Mutating a helical minibinder against a phage head-tail adaptor

The target, a phage head-tail adaptor: MTRLFKPSDLNKRGQFGEYDTVINPNTGGEEDGFTASFSRWYAVRTRSMNQTYQIYGTDLQDTVDIVVRHDPSIKPPLLFQDNQGKQYDIVSVSPGETSNPNAFDILTLKATVRKGTNKNG

The starting binder, 71 residues long: SNYNLSLAEIEGILDRAMAKVRAMPSEKDRSRKALMLEDLLEMTQRKYAKTGLSPGDIKAILDAIDYIVNN

Predicted starting complex, target first:
Amino acid sequence: MTRLFKPSDLNKRGQFGEYDTVINPNTGGEEDGFTASFSRWYAVRTRSMNQTYQIYGTDLQDTVDIVVRHDPSIKPPLLFQDNQGKQYDIVSVSPGETSNPNAFDILTLKATVRKGTNKNG
Amino acid sequence: SNYNLSLAEIEGILDRAMAKVRAMPSEKDRSRKALMLEDLLEMTQRKYAKTGLSPGDIKAILDAIDYIVNN
Repeated sequence: MTRLFKPSDLNKRGQFGEYDTVINPNTGGEEDGFTASFSRWYAVRTRSMNQTYQIYGTDLQDTVDIVVRHDPSIKPPLLFQDNQGKQYDIVSVSPGETSNPNAFDILTLKATVRKGTNKNG
Repeated sequence: SNYNLSLAEIEGILDRAMAKVRAMPSEKDRSRKALMLEDLLEMTQRKYAKTGLSPGDIKAILDAIDYIVNN
């Protein structure tokens, strides 16, 4: 049974945006060009043992779930950068249904392999 | 004046406001105020993307944050 999330549970802020590789004019080297389009508060959803077992051996075994307030613009191919600067591809969106006016979406994320880390917001 | 803040600075103020909200004793207050701050963040980002933020916009946003936290 999936736990209902409260708005105050979304205790981390992350960024959604696009990745582009740019040349740093100060160093002459390539740097992470993640360009944030907007940010949202989110929570990390812990998967149950049954849910973990169901995805073991599939394409989803090395993914993580986060919860955000419902927003239909949050979907592939947007990238997500967590509150520590780690970047993810959005693999899928599971729109939530609730009896309250503030539905939550579950985003399944897979870590992105990119050069460097993003230093800007 | 303080009304020349960047979007990132305003988002930092919103983060601190959200931390205060999460520390409140009433779950009803936490949930209601968290939703209001989320709406304000979204509105701020949309306004910034469309036209940028004037000093008047920034003042209104800061006043709204203070109102949400204190009411």

The structures and binding effects described here were all computed, so treat them as plausible estimates and not as measurements.

The site centred on the target's W41, a strand residue offering a broad aromatic surface, together with its basic residues R13, R40 and R69. From the binder's first helix, L14 and M18 lay against target W41, E11 and D15 formed salt bridges with target R13, and R22 touched target N11. Binder D15 also hydrogen bonded to the tryptophan.

The binder's second helix began beside the target's K6, P7 and S8, which it met through E27, S31, A34 and L35. Further along, binder E38 and L41 rested on target W41, binder E38 and D39 paired with target R69, and binder E42 paired with target R40. Binder Q45 hydrogen bonded to target S39 and R40. Every mutation below was made in the binder, on the running best at the time.

1. When S31P and A64T were introduced, the predicted complex with the target was much weaker. Binder S31 had sat against target P7, while A64, in the third helix, had no consistent contact. The variant could not be placed reliably on the target. Proline lacks a backbone NH and may have distorted the second helix just where it met P7, although the two mutations were not tested separately. Both were discarded.

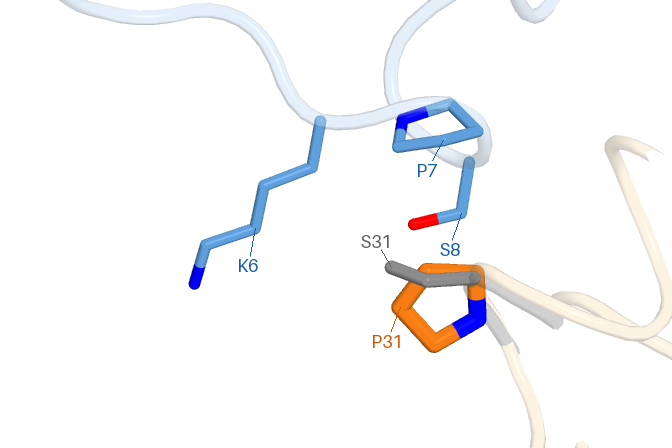
S31P overlaid on the earlier pose near target K6, P7 and S8, with the old side chain gray, the new one orange and target residues blue. The close-ups each come from a single predicted structure, whose polar contacts are dashed; some don't hold up in repeat predictions, and the text doesn't count them.

2. G12A was likely, relative to the running best, highly beneficial for binding the target. Neither glycine nor alanine at this first-helix position kept any contact with the target, so the contacts did not explain the gain. Alanine favors a helix much more than glycine does, and it may have steadied the stretch that presented binder E11 and D15 to target R13. This variant became the running best.

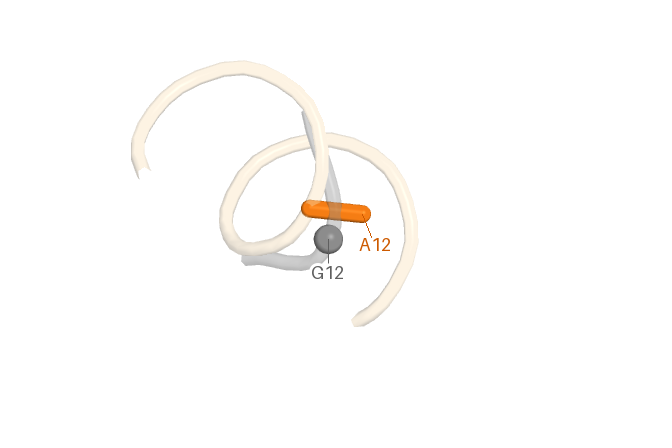
G12A, with no target residue near enough to be drawn.

3. Tried E38W with L41G; binding to the target dropped, per the model. The tryptophan kept the glutamate's contacts with target P7, W41 and R69 and also reached target L10 and F104. It could not form the salt bridge to R69, though binder E42 picked one up. Meanwhile, glycine gave up the leucine's contact with target W41, and binder L35 came away from target R69. Uncovering W41 and putting glycine in a helix may have outweighed the added packing, or the tryptophan may have been too bulky. Neither mutation was kept.

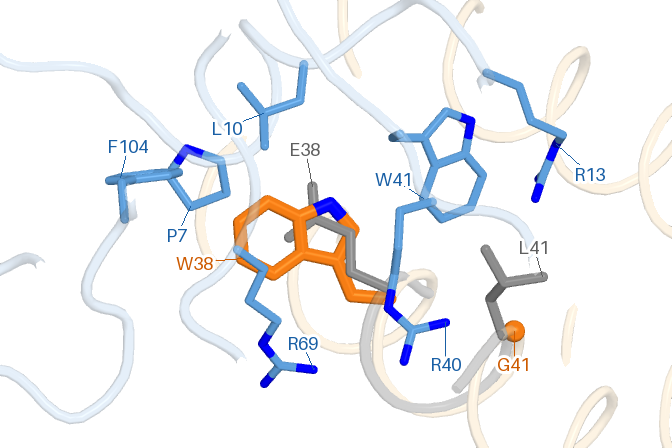
E38W and L41G among target P7, L10, W41, R69 and F104.

4. With L35K introduced, the modelled complex was far weaker. The leucine, in the second helix, had nestled against target P7, R69 and N102, and the lysine variant had no dependable binding mode. A reasonable reading is that it traded a useful hydrophobic surface for a positive charge next to an arginine. The leucine stayed.

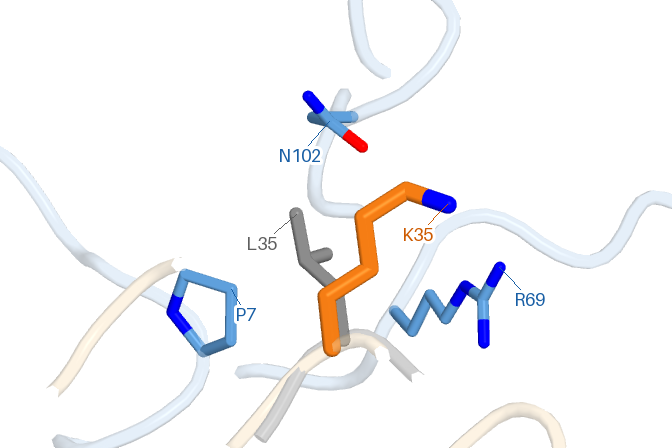
L35K beside target P7, R69 and N102.

5. E11D together with R30V was likely detrimental to binding, relative to the running best. The aspartate still touched target R13 and formed the salt bridge, but it lost the glutamate's hydrogen bond to target S39, plausibly because it is one carbon shorter. Binder position 30 only grazed target S8, whether as arginine or valine. Elsewhere, binder L41 gained a contact with target R13 and binder A34 lost its contact with target S8. Either mutation could have contributed, and both were dropped.

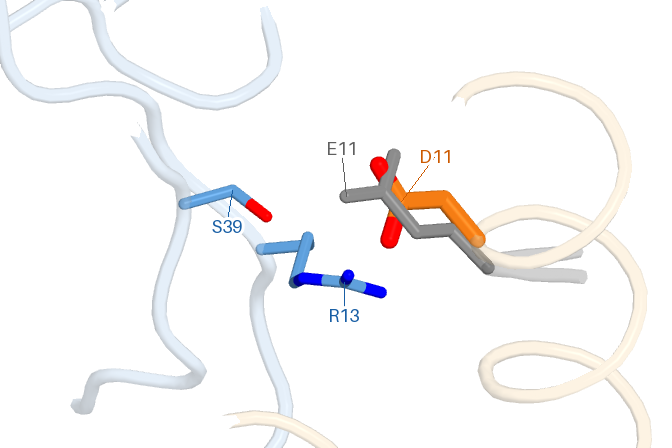
E11D with target R13 and S39.

6. Tried L37P; predicted binding to the target fell sharply. Binder L37 had only brushed target W41, yet the proline variant had no convincing placement. So light a contact would hardly account for the loss. More probably, proline in the middle of the second helix disrupted the backbone carrying binder E38, D39 and L41. The running best was unchanged.

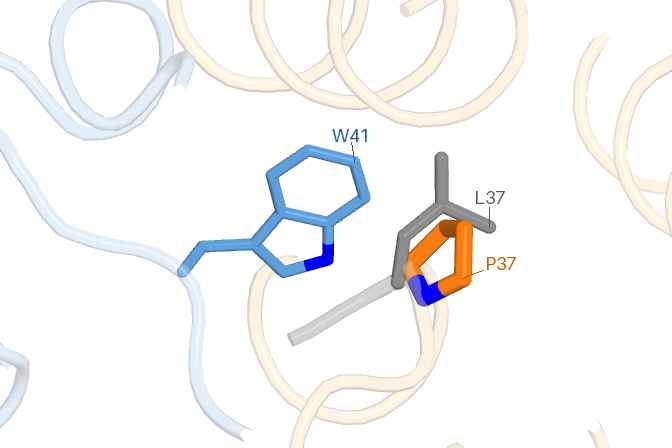
L37P next to target W41.

7. When R22A and E38A were introduced, the computed complex was much weaker. Binder R22 had touched target S8 and N11 and hydrogen bonded to the S8 backbone. Binder E38 had lain against target P7, W41 and R69, with a salt bridge to the arginine. No trustworthy arrangement emerged for the double mutant. Alanine is presumably too short to replace either set of interactions, but the trial could not show which mattered more. The pair was rejected.

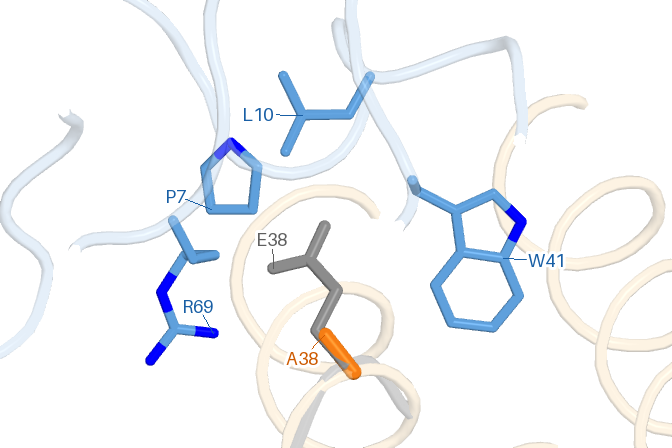
E38A superimposed on the earlier pose, with target P7, L10, W41 and R69.

8. R22D was likely very detrimental to binding the target, compared with the running best. The arginine had reached from the first helix to target S8 and N11, and without it the binder's position became uncertain. Aspartate is much shorter and cannot donate a hydrogen bond to a backbone carbonyl, so the loss of reach, of the donor or of the positive charge could each have mattered. R22 was retained.

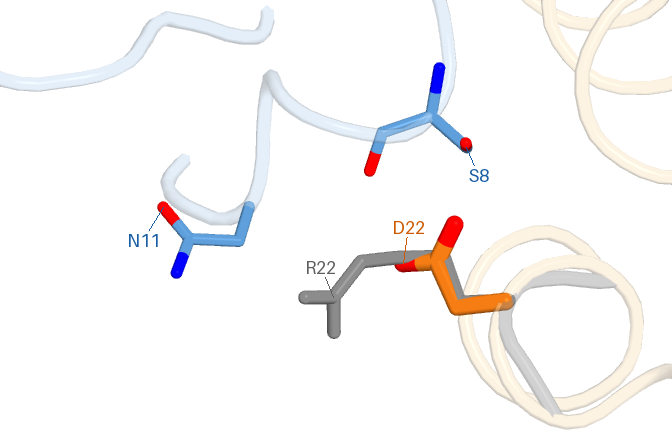
R22D laid over the earlier pose, near target S8 and N11.

9. Tried E38V; binding to the target held about steady, per the model. Valine still contacted target W41 and R69, but gave up the salt bridge and the contact with target P7. Binder L41 gained a contact with target R40 and binder R46 paired with target D71, while binder Q45 lost its hydrogen bond to R40. The charge at position 38 thus seemed dispensable, perhaps because packing mattered more or because the new contacts compensated. With no clear gain, the valine was not adopted.

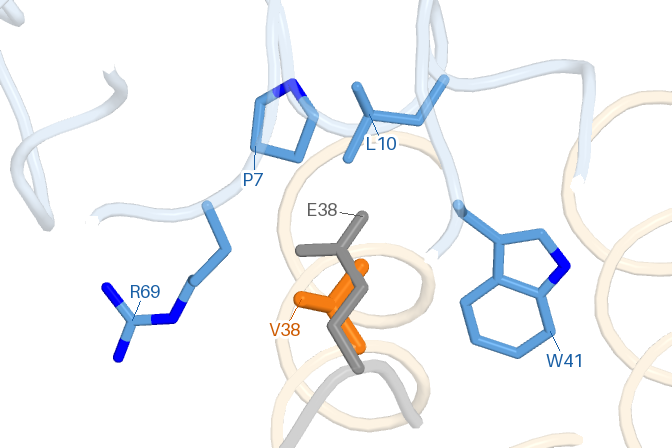
E38V facing target P7, L10, W41 and R69.

10. Once E27Y and L41R were introduced, the predicted complex was far weaker. Binder E27 had formed a salt bridge with K6 in a target loop, and binder L41 had covered part of target W41. The variant could not be positioned with any certainty. Tyrosine removed a complementary charge, and arginine brought a positive one into a hydrophobic contact near target R13 and R40. Either could have done the damage, and neither was carried forward.

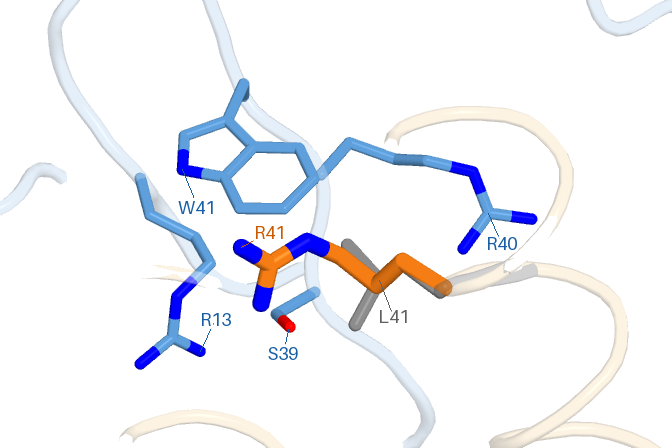
L41R overlaid on the earlier pose, with target R13, S39, R40 and W41.

11. D15F combined with M18L was expected to be strongly detrimental, relative to the running best. Binder D15 had both paired with target R13 and hydrogen bonded to target W41, while binder M18 lay against that tryptophan. No reliable complex was obtained. Phenylalanine can make neither of the aspartate's polar interactions, and leucine branches where methionine is slim, so both were plausible causes. Both were set aside.

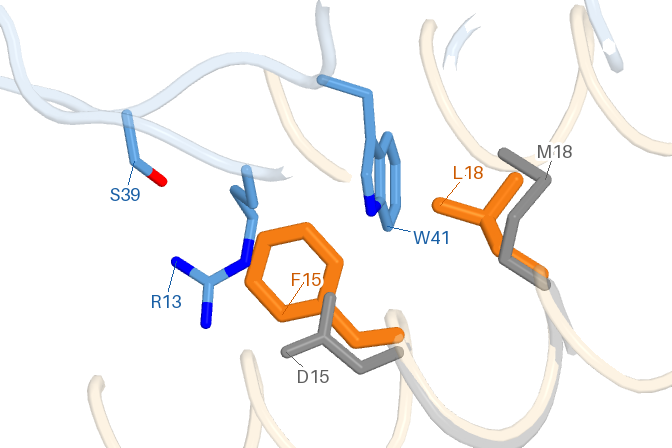
D15F and M18L superimposed on the earlier pose, beside target R13, S39 and W41.

12. Tried M18I; modelled binding to the target dropped steeply. The methionine's contact had been target W41, and the isoleucine variant had no well-defined binding mode. Hydrophobicity alone was apparently not enough here. A flexible, unbranched methionine can drape over an indole ring, whereas the shorter, beta-branched isoleucine may have been unable to fit the same way. M18 stayed.

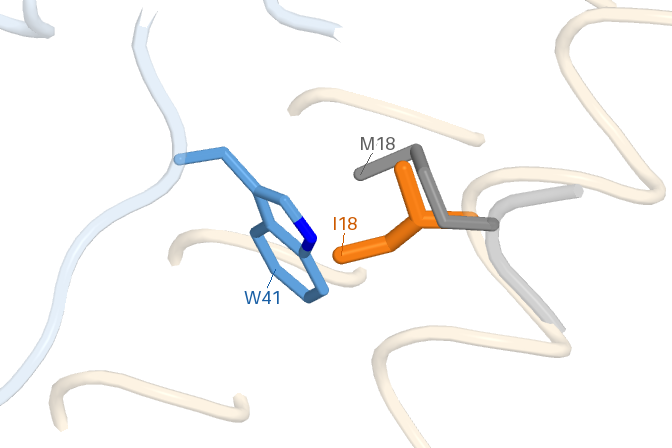
M18I laid over the earlier pose, next to target W41.

13. When E38Q and I58T were introduced, the predicted complex with the target was tighter. Glutamine stayed against target W41 and R69, replaced the salt bridge to R69 with a hydrogen bond, and hydrogen bonded to the backbone of target P7. An amide can donate as well as accept, which suits a spot between a backbone carbonyl and an arginine. Binder position 58, in the third helix, had no lasting target contact before or after. The glutamine offered the more visible explanation, but the trial did not isolate it. Both mutations joined G12A in the running best.

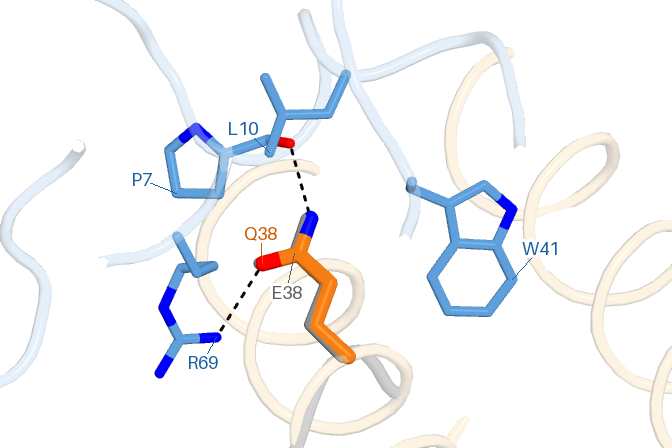
E38Q among target P7, L10, W41 and R69.

14. E11L with E27Y was likely, relative to the new running best, severely detrimental to binding. Binder E11 had paired with target R13 and hydrogen bonded to target S39, and binder E27 had paired with target K6. The variant found no credible placement, perhaps because it had lost acids that matched this basic surface. E27Y had now appeared in two poorly predicted variants, but never alone, so its own cost remained unknown. Both glutamates were kept.

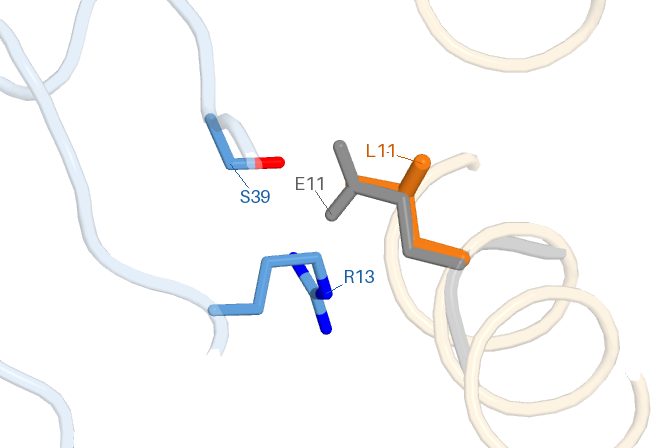
E11L overlaid on the earlier pose, with target R13 and S39.

15. Tried D15I; binding to the target fell heavily, per the model. The aspartate had linked target R13 and W41, and the isoleucine variant could not be seated reliably. This single mutation showed that position 15 was sensitive in its own right. Taken with the earlier phenylalanine variant, it suggested that this spot needed a hydrogen bond acceptor with a negative charge more than extra hydrophobic bulk. D15 remained.

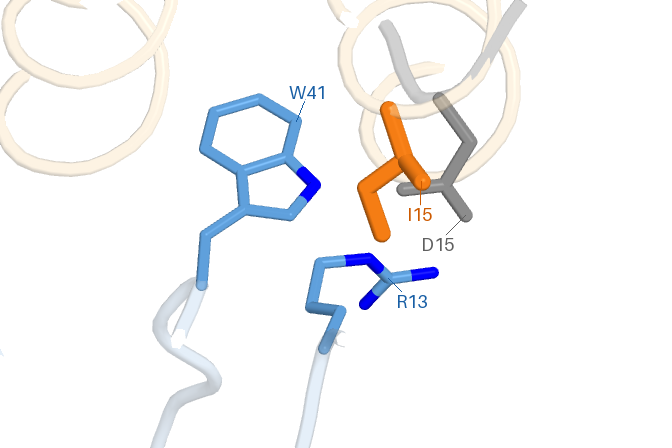
D15I superimposed on the earlier pose, near target R13 and W41.

16. With E11D and Q38S introduced, the computed complex was much weaker. The aspartate kept only its salt bridge to target R13, losing the packing there and the hydrogen bond to target S39. Serine still touched target R69, but no longer reached target W41 or hydrogen bonded to P7 and R69. Binder L41 gained contacts with target R13 and R40, while binder Q45 lost its hydrogen bond to R40 and binder R46 came close to that same positive residue. Shortening both side chains probably loosened the fit, and neither change was kept.

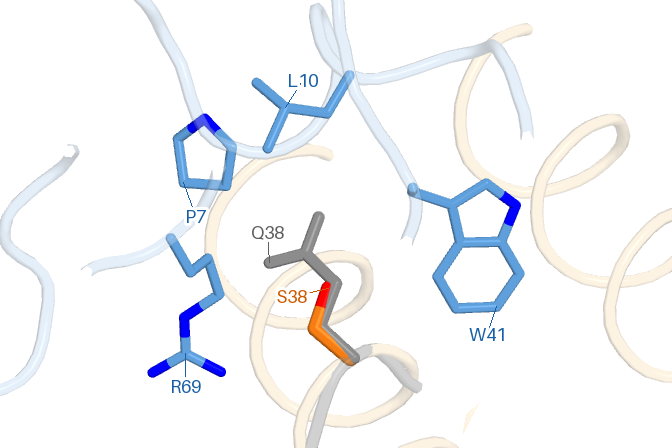
Q38S with target P7, L10, W41 and R69.

17. Q38M was likely, relative to the running best, about neutral for binding the target. Methionine gave up the glutamine's hydrogen bonds but lay against target P7, L10, W41 and R69. Binder E42 gained a salt bridge to target R69 and was no longer close to the like-charged target D71, while binder L35 lost its contact with R69. Broader packing and better charge pairing may have offset the missing hydrogen bonds. The running best kept its glutamine.

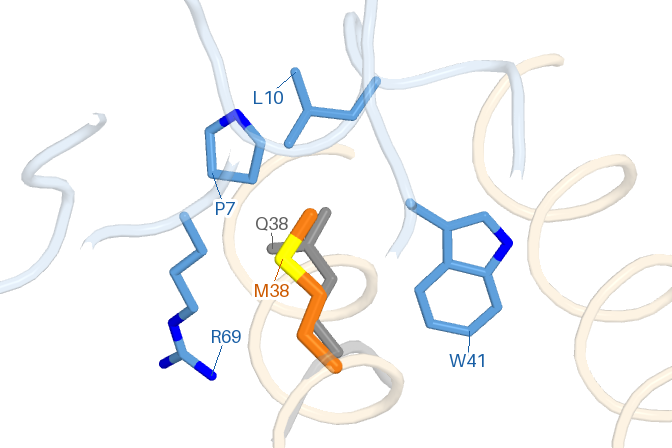
Q38M facing target P7, L10, W41 and R69.

18. Tried R22Y with S31I; predicted binding to the target dropped. Tyrosine preserved the contact with target N11 but lost the arginine's hydrogen bond to the backbone of target S8. Isoleucine kept the serine's contact with target P7 and added target K6. The lost hydrogen bond would fit the other results at position 22, though a cost from the bulkier isoleucine could not be excluded. Neither mutation was adopted.

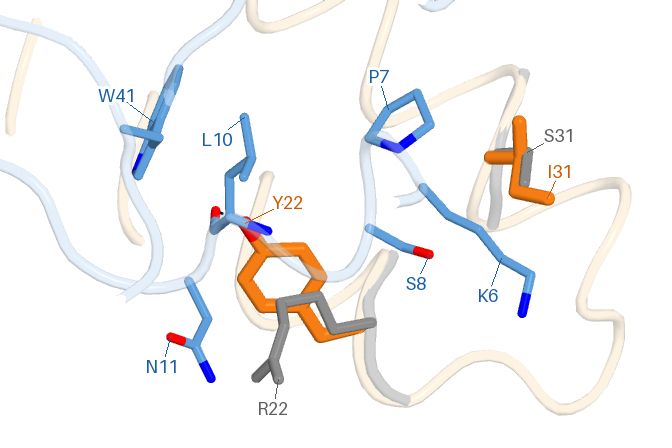
R22Y and S31I near target K6, P7, S8 and N11.

The best design overall came from trial 13 and carried G12A, E38Q and I58T. It was predicted to bind far better than the starting binder, with a confidently modelled interface.

Its sequence: SNYNLSLAEIEAILDRAMAKVRAMPSEKDRSRKALMLQDLLEMTQRKYAKTGLSPGDTKAILDAIDYIVNN

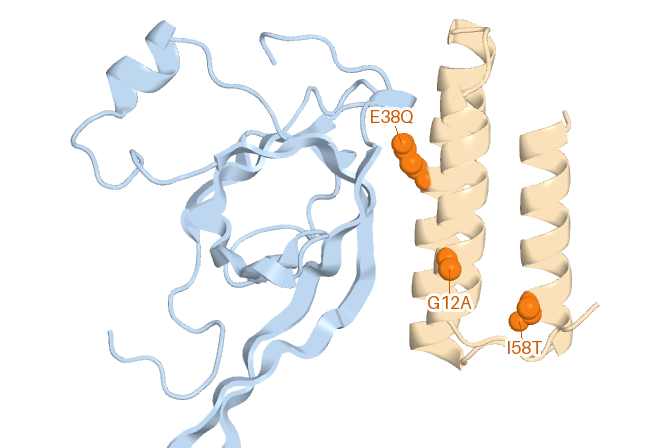
The whole final complex, with the target pale blue, the binder pale orange and the side chains changed by G12A, E38Q and I58T as orange spheres.

For this target, the predictions favored a hydrophobic patch over W41, surrounded by polar partners for the basic residues. Binder L14, M18, L37 and L41 supplied the patch, with methionine strongly preferred over isoleucine at 18, and binder L35 added packing against target P7, R69 and N102. The acids were binder E11 and D15 for target R13, E27 for target K6, D39 for target R69 and E42 for target R40, of which D15 had the most direct support. Binder R22 provided a long donor for the target's S8 backbone, and binder Q45, which was never mutated, hydrogen bonded to target S39 and R40.

At binder position 38, the predictions favored a medium-sized side chain touching both target W41 and R69, with no need for a charge: valine roughly matched glutamate, and methionine roughly matched glutamine. They also favored alanine over glycine at binder position 12, outside the contact surface. They disfavored proline in the second helix, lysine at 35, a hydrophobic residue at 15 and aspartate at 22. On the weaker evidence of paired mutations, they also argued against shortening binder residues 11 and 38 to aspartate and serine, or replacing binder L41 with glycine or arginine.